How can one small surface grip a greasy wall and an acidic rim at the same time? That is the problem posed by this target, a lipocalin-like domain-containing protein from Flavobacteriales. The site pairs strands rich in oily side chains with acids that carry negative charge. Oily binder residues suit the first; polar or positive ones suit the second. The binder is a nanobody, which reaches the target mainly through three loops, CDR1, CDR2 and CDR3.

Every structure and every outcome here is computed, not measured: a rise or fall in binding reflects how a structure prediction model rates each variant's interface. Whether any of these designs really binds is unknown.

Target sequence: MKKILMMSLGVFALMSCSNDDENENAVSIVGTWKESKIVIYNGTNNAVLDTELPDDCDKKNTYEFTSNGILNSKIFYTKSDGICEEDGFFSESYTYDPATKKITVAGTTTDVIQLTQNELQIVYDVNDENGDGVDDQVVMFMYR
Starting nanobody, the first parent: EVQLVESGGGLVQAGGSLRLSCVASGIKYYSLIQAWYRQPPGNERDWVATIGLLVIGYADSVKGRFTVSRDNAKNTLYLQMNSLEPEDTATYYCWDRDRKIWGQGTLVTVSS

This is the structural model for those sequences.
């Protein structure tokens, strides 16, 4: 039995679990993210079906995950005449569970494939109704 | 190729309700952000509602009366319109942001 480290009022700490090198440094989702791309994967073989890059207007969008569980989204769109206008601002509750990698936004839960210091990948599943029985995946790639 | 087809428009009395549908057709269609727009007779196309994985929102003129929703299994976007007013008369269009495509529109006429 090795030492138990204290993190608070001298009850215990876990700074130096002997021979264990694990740390509690989890990358946080909190921050402001921007879209880098959307990739669509074939559910049967994971091949890339399509990659969509943001246009100049989409590049202005921001998605801010706050530490108190609010997702603030600032959305721009390109009008039919090509002008990037109309600033939509959306606030929704979110939760993220790093143990399960599940994120819930406005009552919809999905998977986070990747969360690093500078990259976030969120899955949006759809059913495949063409009869092969395997859902394709749409993954939003984001950076900060 | 992906096509969007709106349906559910028609003539309705003021105070009534309609539900519009926008069905996406095409192999393996997927979208993260979709919206409803409307074009009143003789006017420009106005934003109505947006829904996506990370967003949902409404124009002030429809808040509390209209509800946007999706059924991903059916690749269908919905607009539930309640408490309709004559000012809601317009051609309603669905918009797919990720594909940059519009539907052909469905006409809603609200009579007093």
């Amino acid at each position: 039995m090795k030492k138990i480290l204290m993190m608070s009022l001298g009850v215990f700490a876990l700074m130096s679990c002997s021979n264990d090198d694990e740390n509690e440094n989890a990358v946080s989702i909190v921050g402001t993210w921007k879209e880098s791309k959307i990739v669509i994967y074939n559910g049967t073989n994971n091949a890339v079906l399509d990659t969509e890059l943001p246009d100049d207007c989409d590049k202005k969008n921001t998605y801010e995950f706050t530490s108190n569980g609010i997702l603030n989204s600032k959305i721009f769109y390109t009008k039919s005449d090509g002008i990037c206008e109309e600033d939509g601002f959306f606030s929704e509750s979110y939760t993220y569970d790093p143990a399960t990698k599940k994120i819930t936004v406005a009552g919809t839960t999905t998977d986070v494939i990747q969360l690093t210091q500078n990259e976030l990948q969120i899955v949006y599943d759809v059913n495949d109704e063409n009869g092969d029985g395997v859902d394709d995946q749409v993954v939003m790639f984001m950076y900060r | 190729e992906v096509q969007l087809v709106e349906s559910g428009g028609g003539l309705v009395q003021a105070g009534g309700s309609l539900r519009l549908s926008c069905v996406a057709s095409g192999i393996k269609y997927y979208s993260l952000i979709q919206a409803w727009y409307r074009q009143p007779p003789g006017n420009e196309r106005d934003w109505v509602a947006t829904i996506g994985l990370l967003v949902i929102g409404y124009a002030d003129s429809v808040k509390g009366r209209f509800t946007v929703s999706r059924d991903n299994a059916k690749n269908t976007l919905y607009l539930q319109m309640n408490s309709l007013e004559p000012e809601d008369t317009a051609t309603y269009y669905c918009w797919d942001r990720d594909r940059k495509i519009w539907g052909q529109g469905t006409l809603v006429t609200v009579s007093s």

In the parent, CDR2 supplies most of the grease. L54 lies among the target's Y63, L71 and M142, and L53 meets T110, I122 and Y124. In CDR3, R97 and K100 form salt bridges with the target's D58, and R99 with E52. Each step below changes the current parent, and only a variant predicted to improve on it takes its place.

Step 1: T50->S + D98->E

Problem: T50, in CDR2, rests against the target's F90. D98, in CDR3, only grazes the target's I38 and E52. What happens when T50 loses a methyl group and D98 gains a carbon?

Solution: Predicted affinity is lower, and the parent stays. The model finds no trustworthy placement for either new residue, so the contacts cannot say which substitution is to blame.

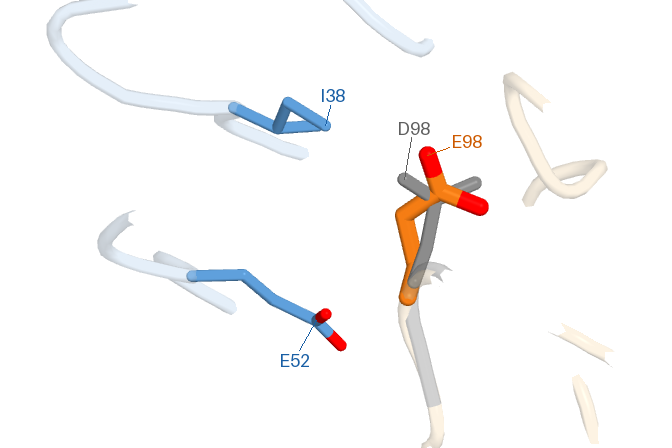
Close-up of D98->E laid onto the earlier design's pose, with the old side chain gray, the new one orange and the target's I38 and E52 blue. The close-ups each come from a single predicted structure, whose polar contacts are dashed; a bond that most other predictions lack is treated as absent in the text.

Step 2: Y30->P + K100->R

Problem: Y30, in CDR1, lies against the target's V138. K100, in CDR3, forms salt bridges with D55 and D58. Does the pair of substitutions alter binding?

Solution: The pair is predicted to be harmless, and the parent is kept. P30 now touches D125, while R100 keeps both salt bridges and also rests on D55. Probably one positive side chain simply stands in for another at position 100.

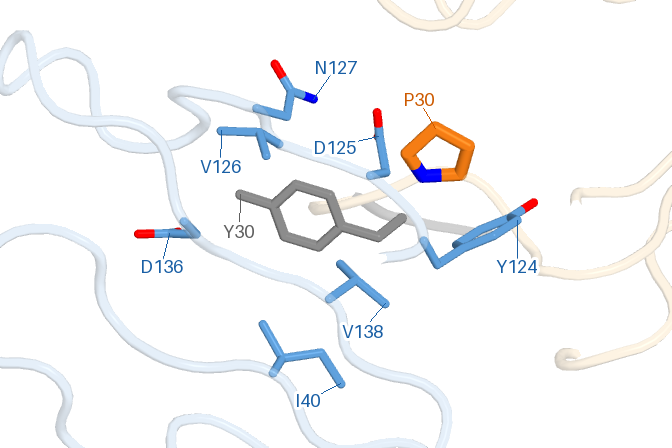
Close-up of Y30->P, with the target's I40, Y124, D125, V126, N127, D136 and V138.

Step 3: L53->Y + R97->E

Problem: L53, in CDR2, fills a spot beside T110, I122 and Y124 of the target. R97, in CDR3, pairs with D58. Can a larger ring and a reversed charge take over?

Solution: Together they are predicted to be harmful, so the parent does not change. Neither residue is placed with confidence. A likely contributor is E97, whose negative charge would face the acid that R97 had paired with, but the substitutions are not separated.

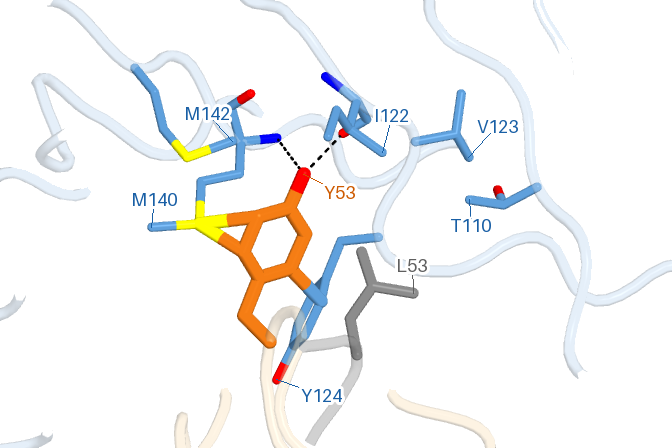
Close-up of L53->Y, with the target's T110, I122, V123, Y124, M140 and M142.

Step 4: Y29->R + R97->Y

Problem: Y29, in CDR1, has no lasting contact with the target. R97 still holds D58. What if the positive charge leaves CDR3 and another appears in CDR1?

Solution: Predicted affinity is higher, and this variant becomes the parent. R29 forms a salt bridge with E52 and lies along I38, I40 and V138. Y97 rests on Y77 and D87 and hydrogen-bonds to D87. R29 probably suits a spot with both an acid and oily neighbors, though the gain belongs to the pair.

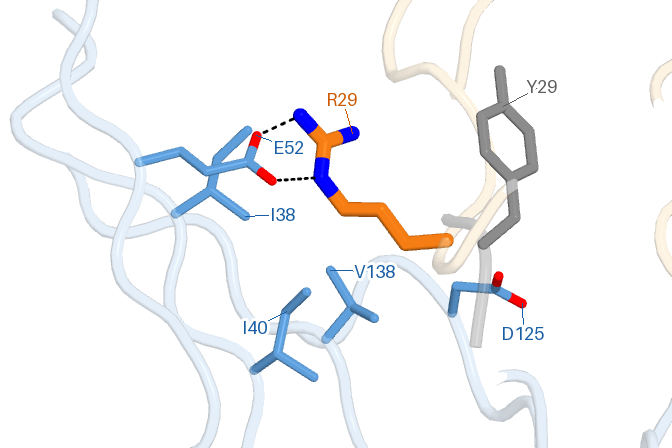
Close-up of Y29->R, with the target's I38, I40, E52, D125 and V138.

Step 5: T50->A + L53->I

Problem: T50 again touches F90, and L53 again sits by T110, I122 and Y124. Both substitutions keep small or oily side chains. Is that enough?

Solution: No; predicted affinity is lower, and the parent holds. A50 still meets F90, but I53 no longer reaches I122, and Y97 loses its packing on D87. The reshaped oily side chain may fit less well, yet T50->A could share the blame.

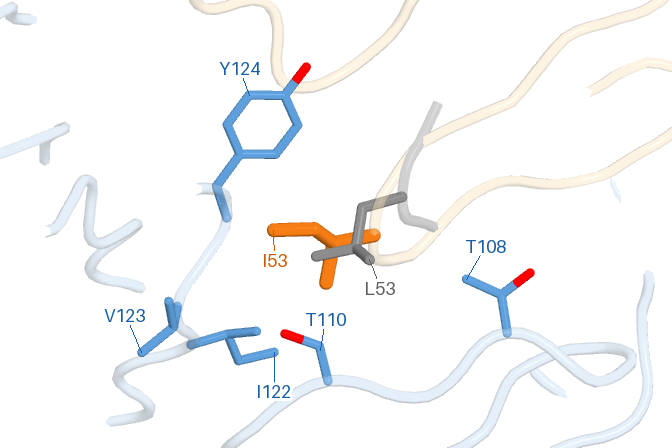
Close-up of L53->I, with the target's T108, T110, I122, V123 and Y124.

Step 6: Y97->L

Problem: Y97, in CDR3, rests on the target's Y77 and D87 and hydrogen-bonds to D87. How much depends on its ring and hydroxyl?

Solution: Little, in this parent: the substitution is predicted to be harmless and is not carried forward. L97 stays on Y77 but gives up D87. Meanwhile Y30 picks up I38, I40 and a hydrogen bond to E52, which may make up for the loss.

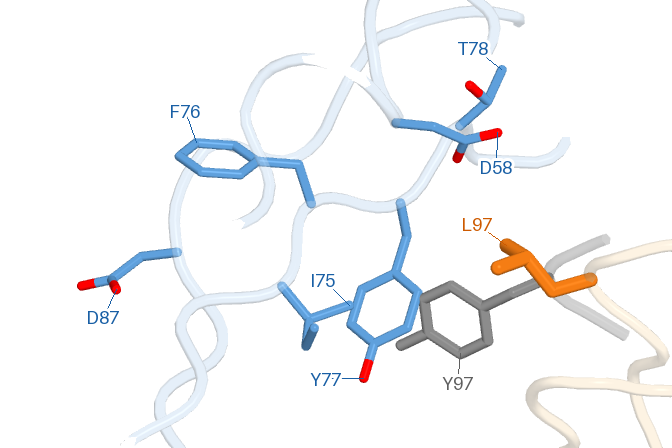
Close-up of Y97->L, with the target's D58, I75, F76, Y77, T78 and D87.

Step 7: Y30->T + L53->F

Problem: In this parent Y30 lies on the target's Y124 and D125, while L53 keeps its place by T110, I122 and Y124. What does a smaller polar residue beside a new aromatic one do?

Solution: Predicted affinity is about unchanged, so the parent remains. T30 hydrogen-bonds to D125 and, through its backbone, to Y124. F53 keeps I122 and Y124 but not T110, and L54 loses M142. Gains and losses may roughly cancel.

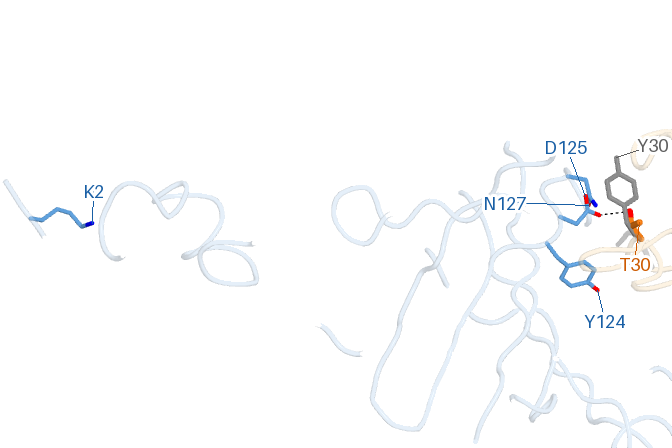
Close-up of Y30->T, with the target's K2, Y124, D125 and N127.

Step 8: L54->Y

Problem: L54, in CDR2, is surrounded by Y63, L71 and M142 of the target, and its backbone hydrogen-bonds to S73. Is there room for a tyrosine?

Solution: Apparently not. The substitution is predicted to be severely harmful, the model no longer places the residue reliably, and the parent stands. The likely reason is size and polarity: tyrosine is bulkier than leucine and brings a hydroxyl into oily surroundings.

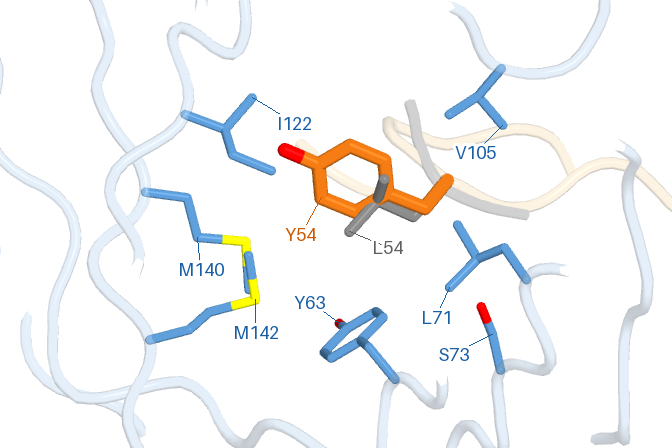
Close-up of L54->Y, with the target's Y63, L71, S73, V105, I122, M140 and M142.

Step 9: D98->E

Problem: D98, in CDR3, now has no steady contact with the target. Here its substitution comes alone. Does the longer acid matter?

Solution: It is predicted to be harmless, and the parent keeps D98. E98 comes near E52, a like charge that offers no attraction, and Y30 loses its touch on D125. This hints that T50->S mattered more in the first step, although the parent has changed since then.

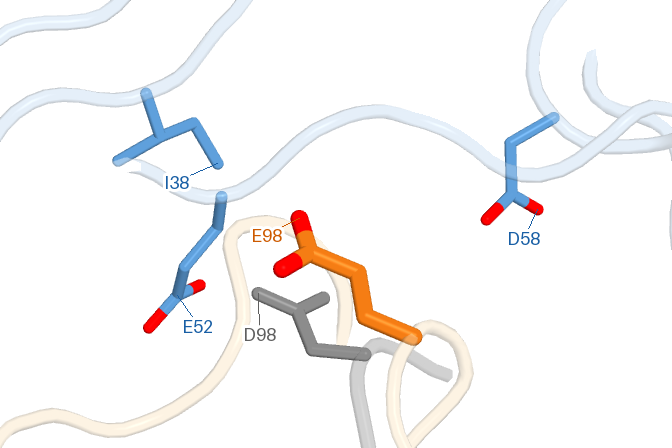
Close-up of D98->E, with the target's I38, E52 and D58.

Step 10: L32->W + G57->S

Problem: L32, in CDR1, packs against the target's I38, Y124 and M140, with a backbone hydrogen bond to Y124. G57, in CDR2, comes only marginally near F90. Can both positions take a larger residue?

Solution: Predicted affinity is far lower, and the parent is retained. Neither new residue gets a dependable position. Tryptophan may be too big for the place leucine fills, but G57->S came with it and cannot be cleared.

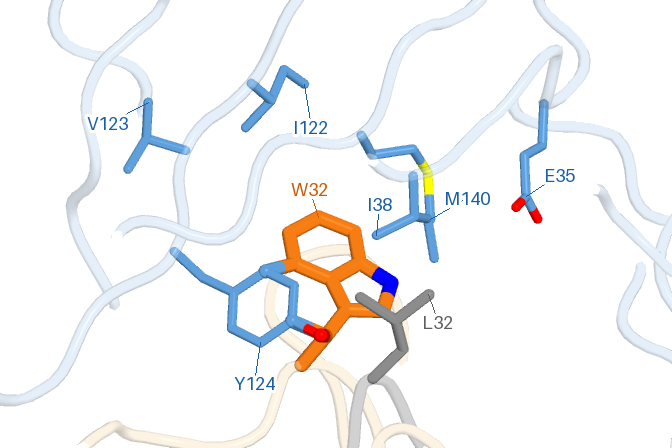
Close-up of L32->W, with the target's E35, I38, I122, V123, Y124 and M140.

Step 11: L54->I + D98->Y

Problem: L54 still sits among Y63, L71 and M142, and D98 still lacks a steady partner. Isoleucine is as oily as leucine but branches differently. Does that difference count?

Solution: The pair is predicted to be strongly harmful, and the parent survives. Again the model offers no firm pose. Leucine's shape may matter at position 54, but D98->Y, with its large ring, is an equally open suspect.

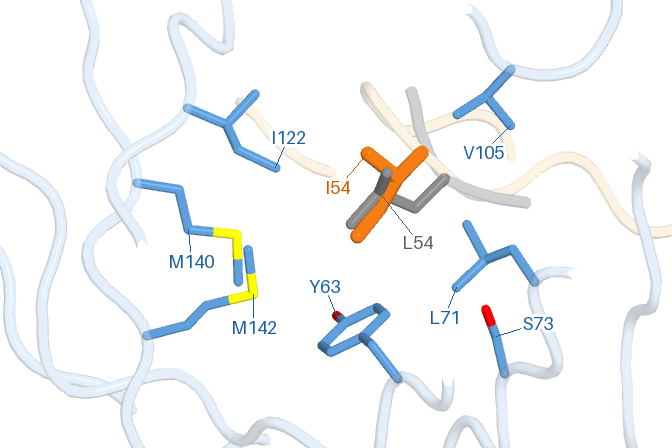
Close-up of L54->I, with the target's Y63, L71, S73, V105, I122, M140 and M142.

Step 12: Y30->G

Problem: Y30, in CDR1, rests on the target's Y124 and D125. Glycine removes the side chain altogether. What is that contact worth?

Solution: Losing it is predicted to be helpful, and the variant with G30 becomes the parent. G30 itself merely skims Y124 and N127. The contacts do not explain the gain.

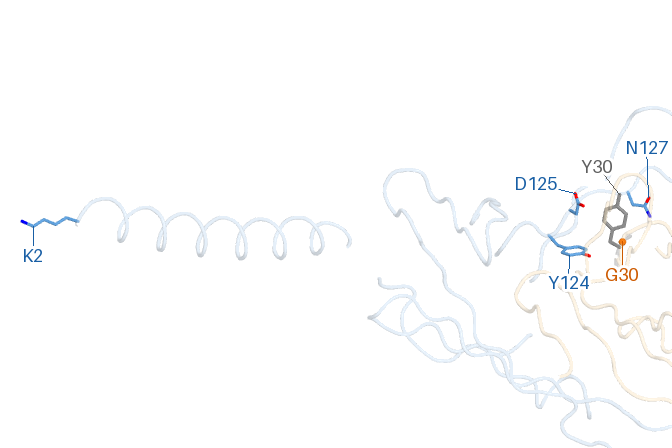
Close-up of Y30->G, with the target's K2, Y124, D125 and N127.

Step 13: K100->H

Problem: K100, in CDR3, forms salt bridges with the target's D55 and D58. Histidine is smaller and often uncharged. Does binding suffer?

Solution: The substitution is predicted to be harmless, and K100 stays in the parent. H100 hydrogen-bonds to D55 and packs on T78. These polar and packing contacts may offset the lost salt bridges.

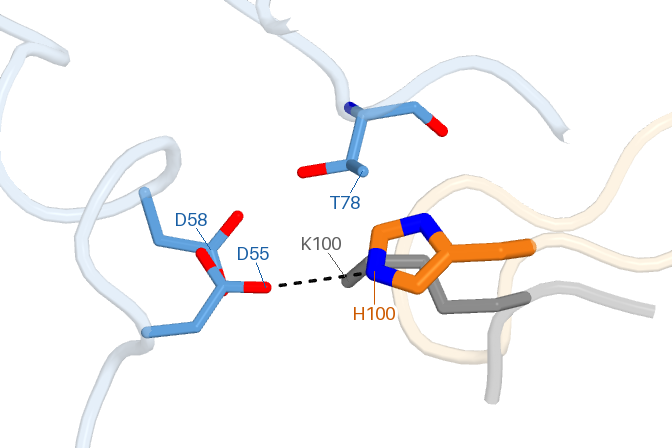
Close-up of K100->H, with the target's D55, D58 and T78.

Step 14: R29->L

Problem: R29, in CDR1, pairs with E52 and lies along I38, I40 and V138 of the target. Leucine keeps the oily character and drops the charge. Will that do?

Solution: Predicted affinity falls steeply, so the parent keeps R29. The whole pose shifts: L29 comes only marginally near D125, and L32 loses M140. Leucine cannot form the salt bridge with E52, which probably helps hold this pose.

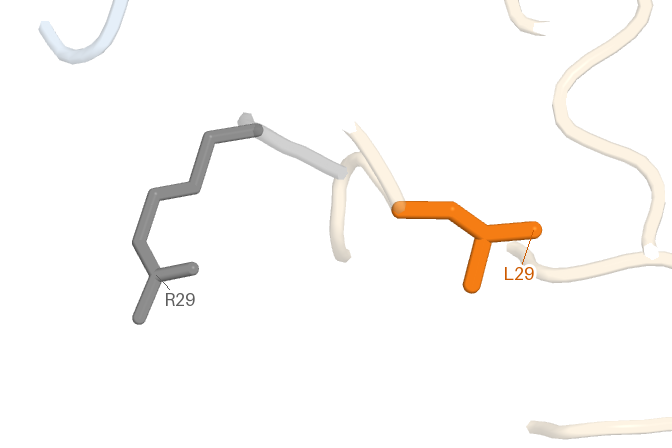
Close-up of R29->L, with the old binder laid onto the new pose and no target residue close enough to be drawn.

Step 15: G30->K

Problem: G30 barely meets the target's Y124 and N127, and the acid D125 is nearby. Would a positive side chain be an improvement?

Solution: Predicted affinity is lower, and G30 remains in the parent. K30 does form a salt bridge with D125, along with packing and a backbone hydrogen bond. The contacts improve on paper, so they do not explain the loss.

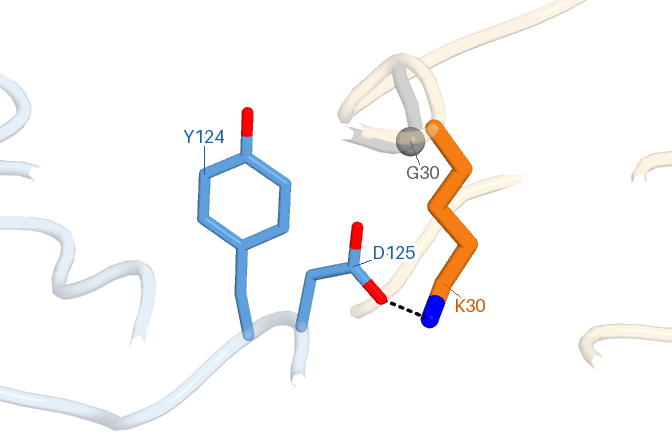
Close-up of G30->K, with the target's Y124 and D125.

Step 16: I56->L + K100->N

Problem: I56, in CDR2, leans on the target's E92, and K100 holds D55 and D58. One substitution reshapes an oily side chain; the other removes a charge. What is the net effect?

Solution: The pair is predicted to be helpful and becomes the parent. L56 adds A106 to E92. N100 only skims T78, while Y97 leaves D87 to pack on D58 and hydrogen-bond to D58 and N61. Perhaps the lysine's departure frees D58 for Y97, but the substitutions are not tested apart.

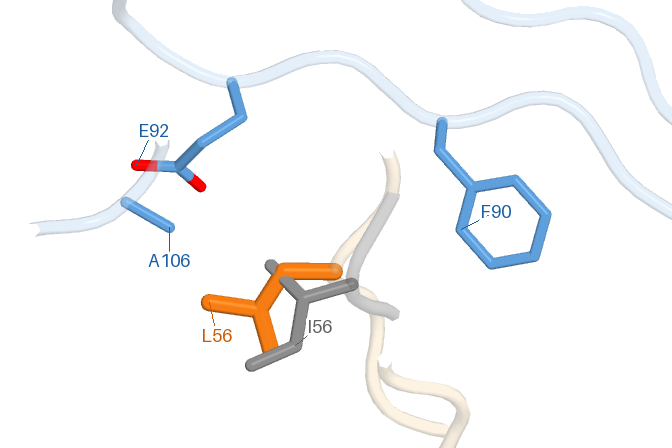
Close-up of I56->L, with the target's F90, E92 and A106.

Step 17: L54->I + Y97->F

Problem: L54 keeps its oily surroundings. Y97 now packs on D58, I75, F76 and Y77 and hydrogen-bonds to D58, N61 and the backbone of F76. Phenylalanine keeps the ring without the hydroxyl. Does the interface hold?

Solution: It does not; the pair is predicted to be severely harmful, and the parent is unchanged. No reliable pose emerges. F97 cannot make the side-chain hydrogen bonds of Y97, a plausible cost, but L54->I may be as much at fault.

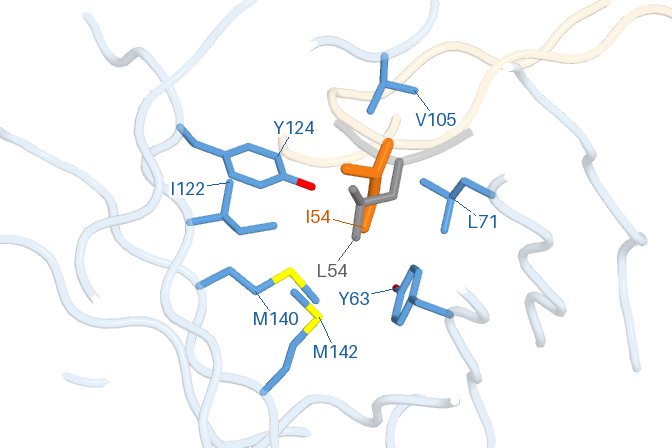
Close-up of L54->I, with the target's Y63, L71, V105, I122, Y124, M140 and M142.

Step 18: R29->Y + L56->I

Problem: R29 pairs with E52, hydrogen-bonds to Y124 and packs on I38, I40 and V138. L56 touches E92 and A106. Both substitutions restore residues of the starting design. Can the current parent absorb them?

Solution: Predicted affinity is far lower, and the parent stays as it was. Y29 still hydrogen-bonds to E52 but loses I38 and Y124, and I56 loses A106. An uncharged tyrosine probably holds E52 less firmly, though the share of each substitution is unknown.

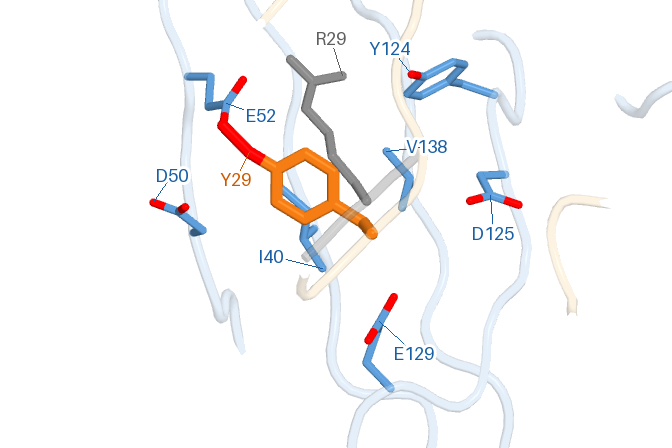
Close-up of R29->Y, with the target's I40, D50, E52, Y124, D125, E129 and V138.

What this target wants

The last parent is the best design overall. It carries Y29->R, Y30->G, I56->L, R97->Y and K100->N, and its predicted affinity is much higher than the starting design's.

Final nanobody: EVQLVESGGGLVQAGGSLRLSCVASGIKRGSLIQAWYRQPPGNERDWVATIGLLVLGYADSVKGRFTVSRDNAKNTLYLQMNSLEPEDTATYYCWDYDRNIWGQGTLVTVSS

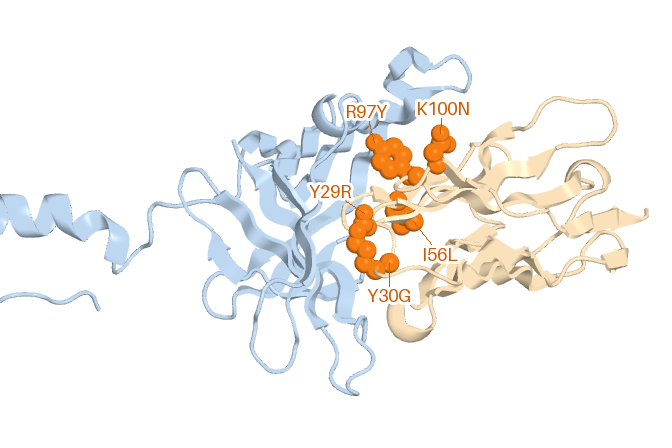
The whole final complex, with the target pale blue, the binder pale orange and the side chains that differ from the start shown as orange spheres.

The predictions favor an oily core with a few well-placed polar partners. At 54, leucine among the target's Y63, L71 and M142 is the safest choice: tyrosine alone is severely harmful, and isoleucine fails in both pairs that include it. L32 and L53 also serve the oily wall. Phenylalanine at 53 is tolerated alongside another substitution, whereas tyrosine and isoleucine appear only in losing pairs. T50, against F90, is likewise best left alone, since both pairs that alter it lose.

At 29, the predictions favor arginine, which answers E52 with charge and lies along oily neighbors; leucine alone is strongly harmful. At 30, glycine is favored and lysine is not, despite its salt bridge, so a new contact is no guarantee of a gain. At 97, tyrosine suits the final pose, where it reaches D58 and N61. Leucine was harmless there in an earlier parent, so the need may depend on context.

Position 100 is forgiving: arginine and histidine change little, and asparagine belongs to a helpful pair. Leucine at 56 arrives in that same pair, so its own value is unproven. Position 98 tolerates a longer acid but offers no clear gain. Above all, the predictions advise against crowding the oily core or giving up the positive charge that faces E52.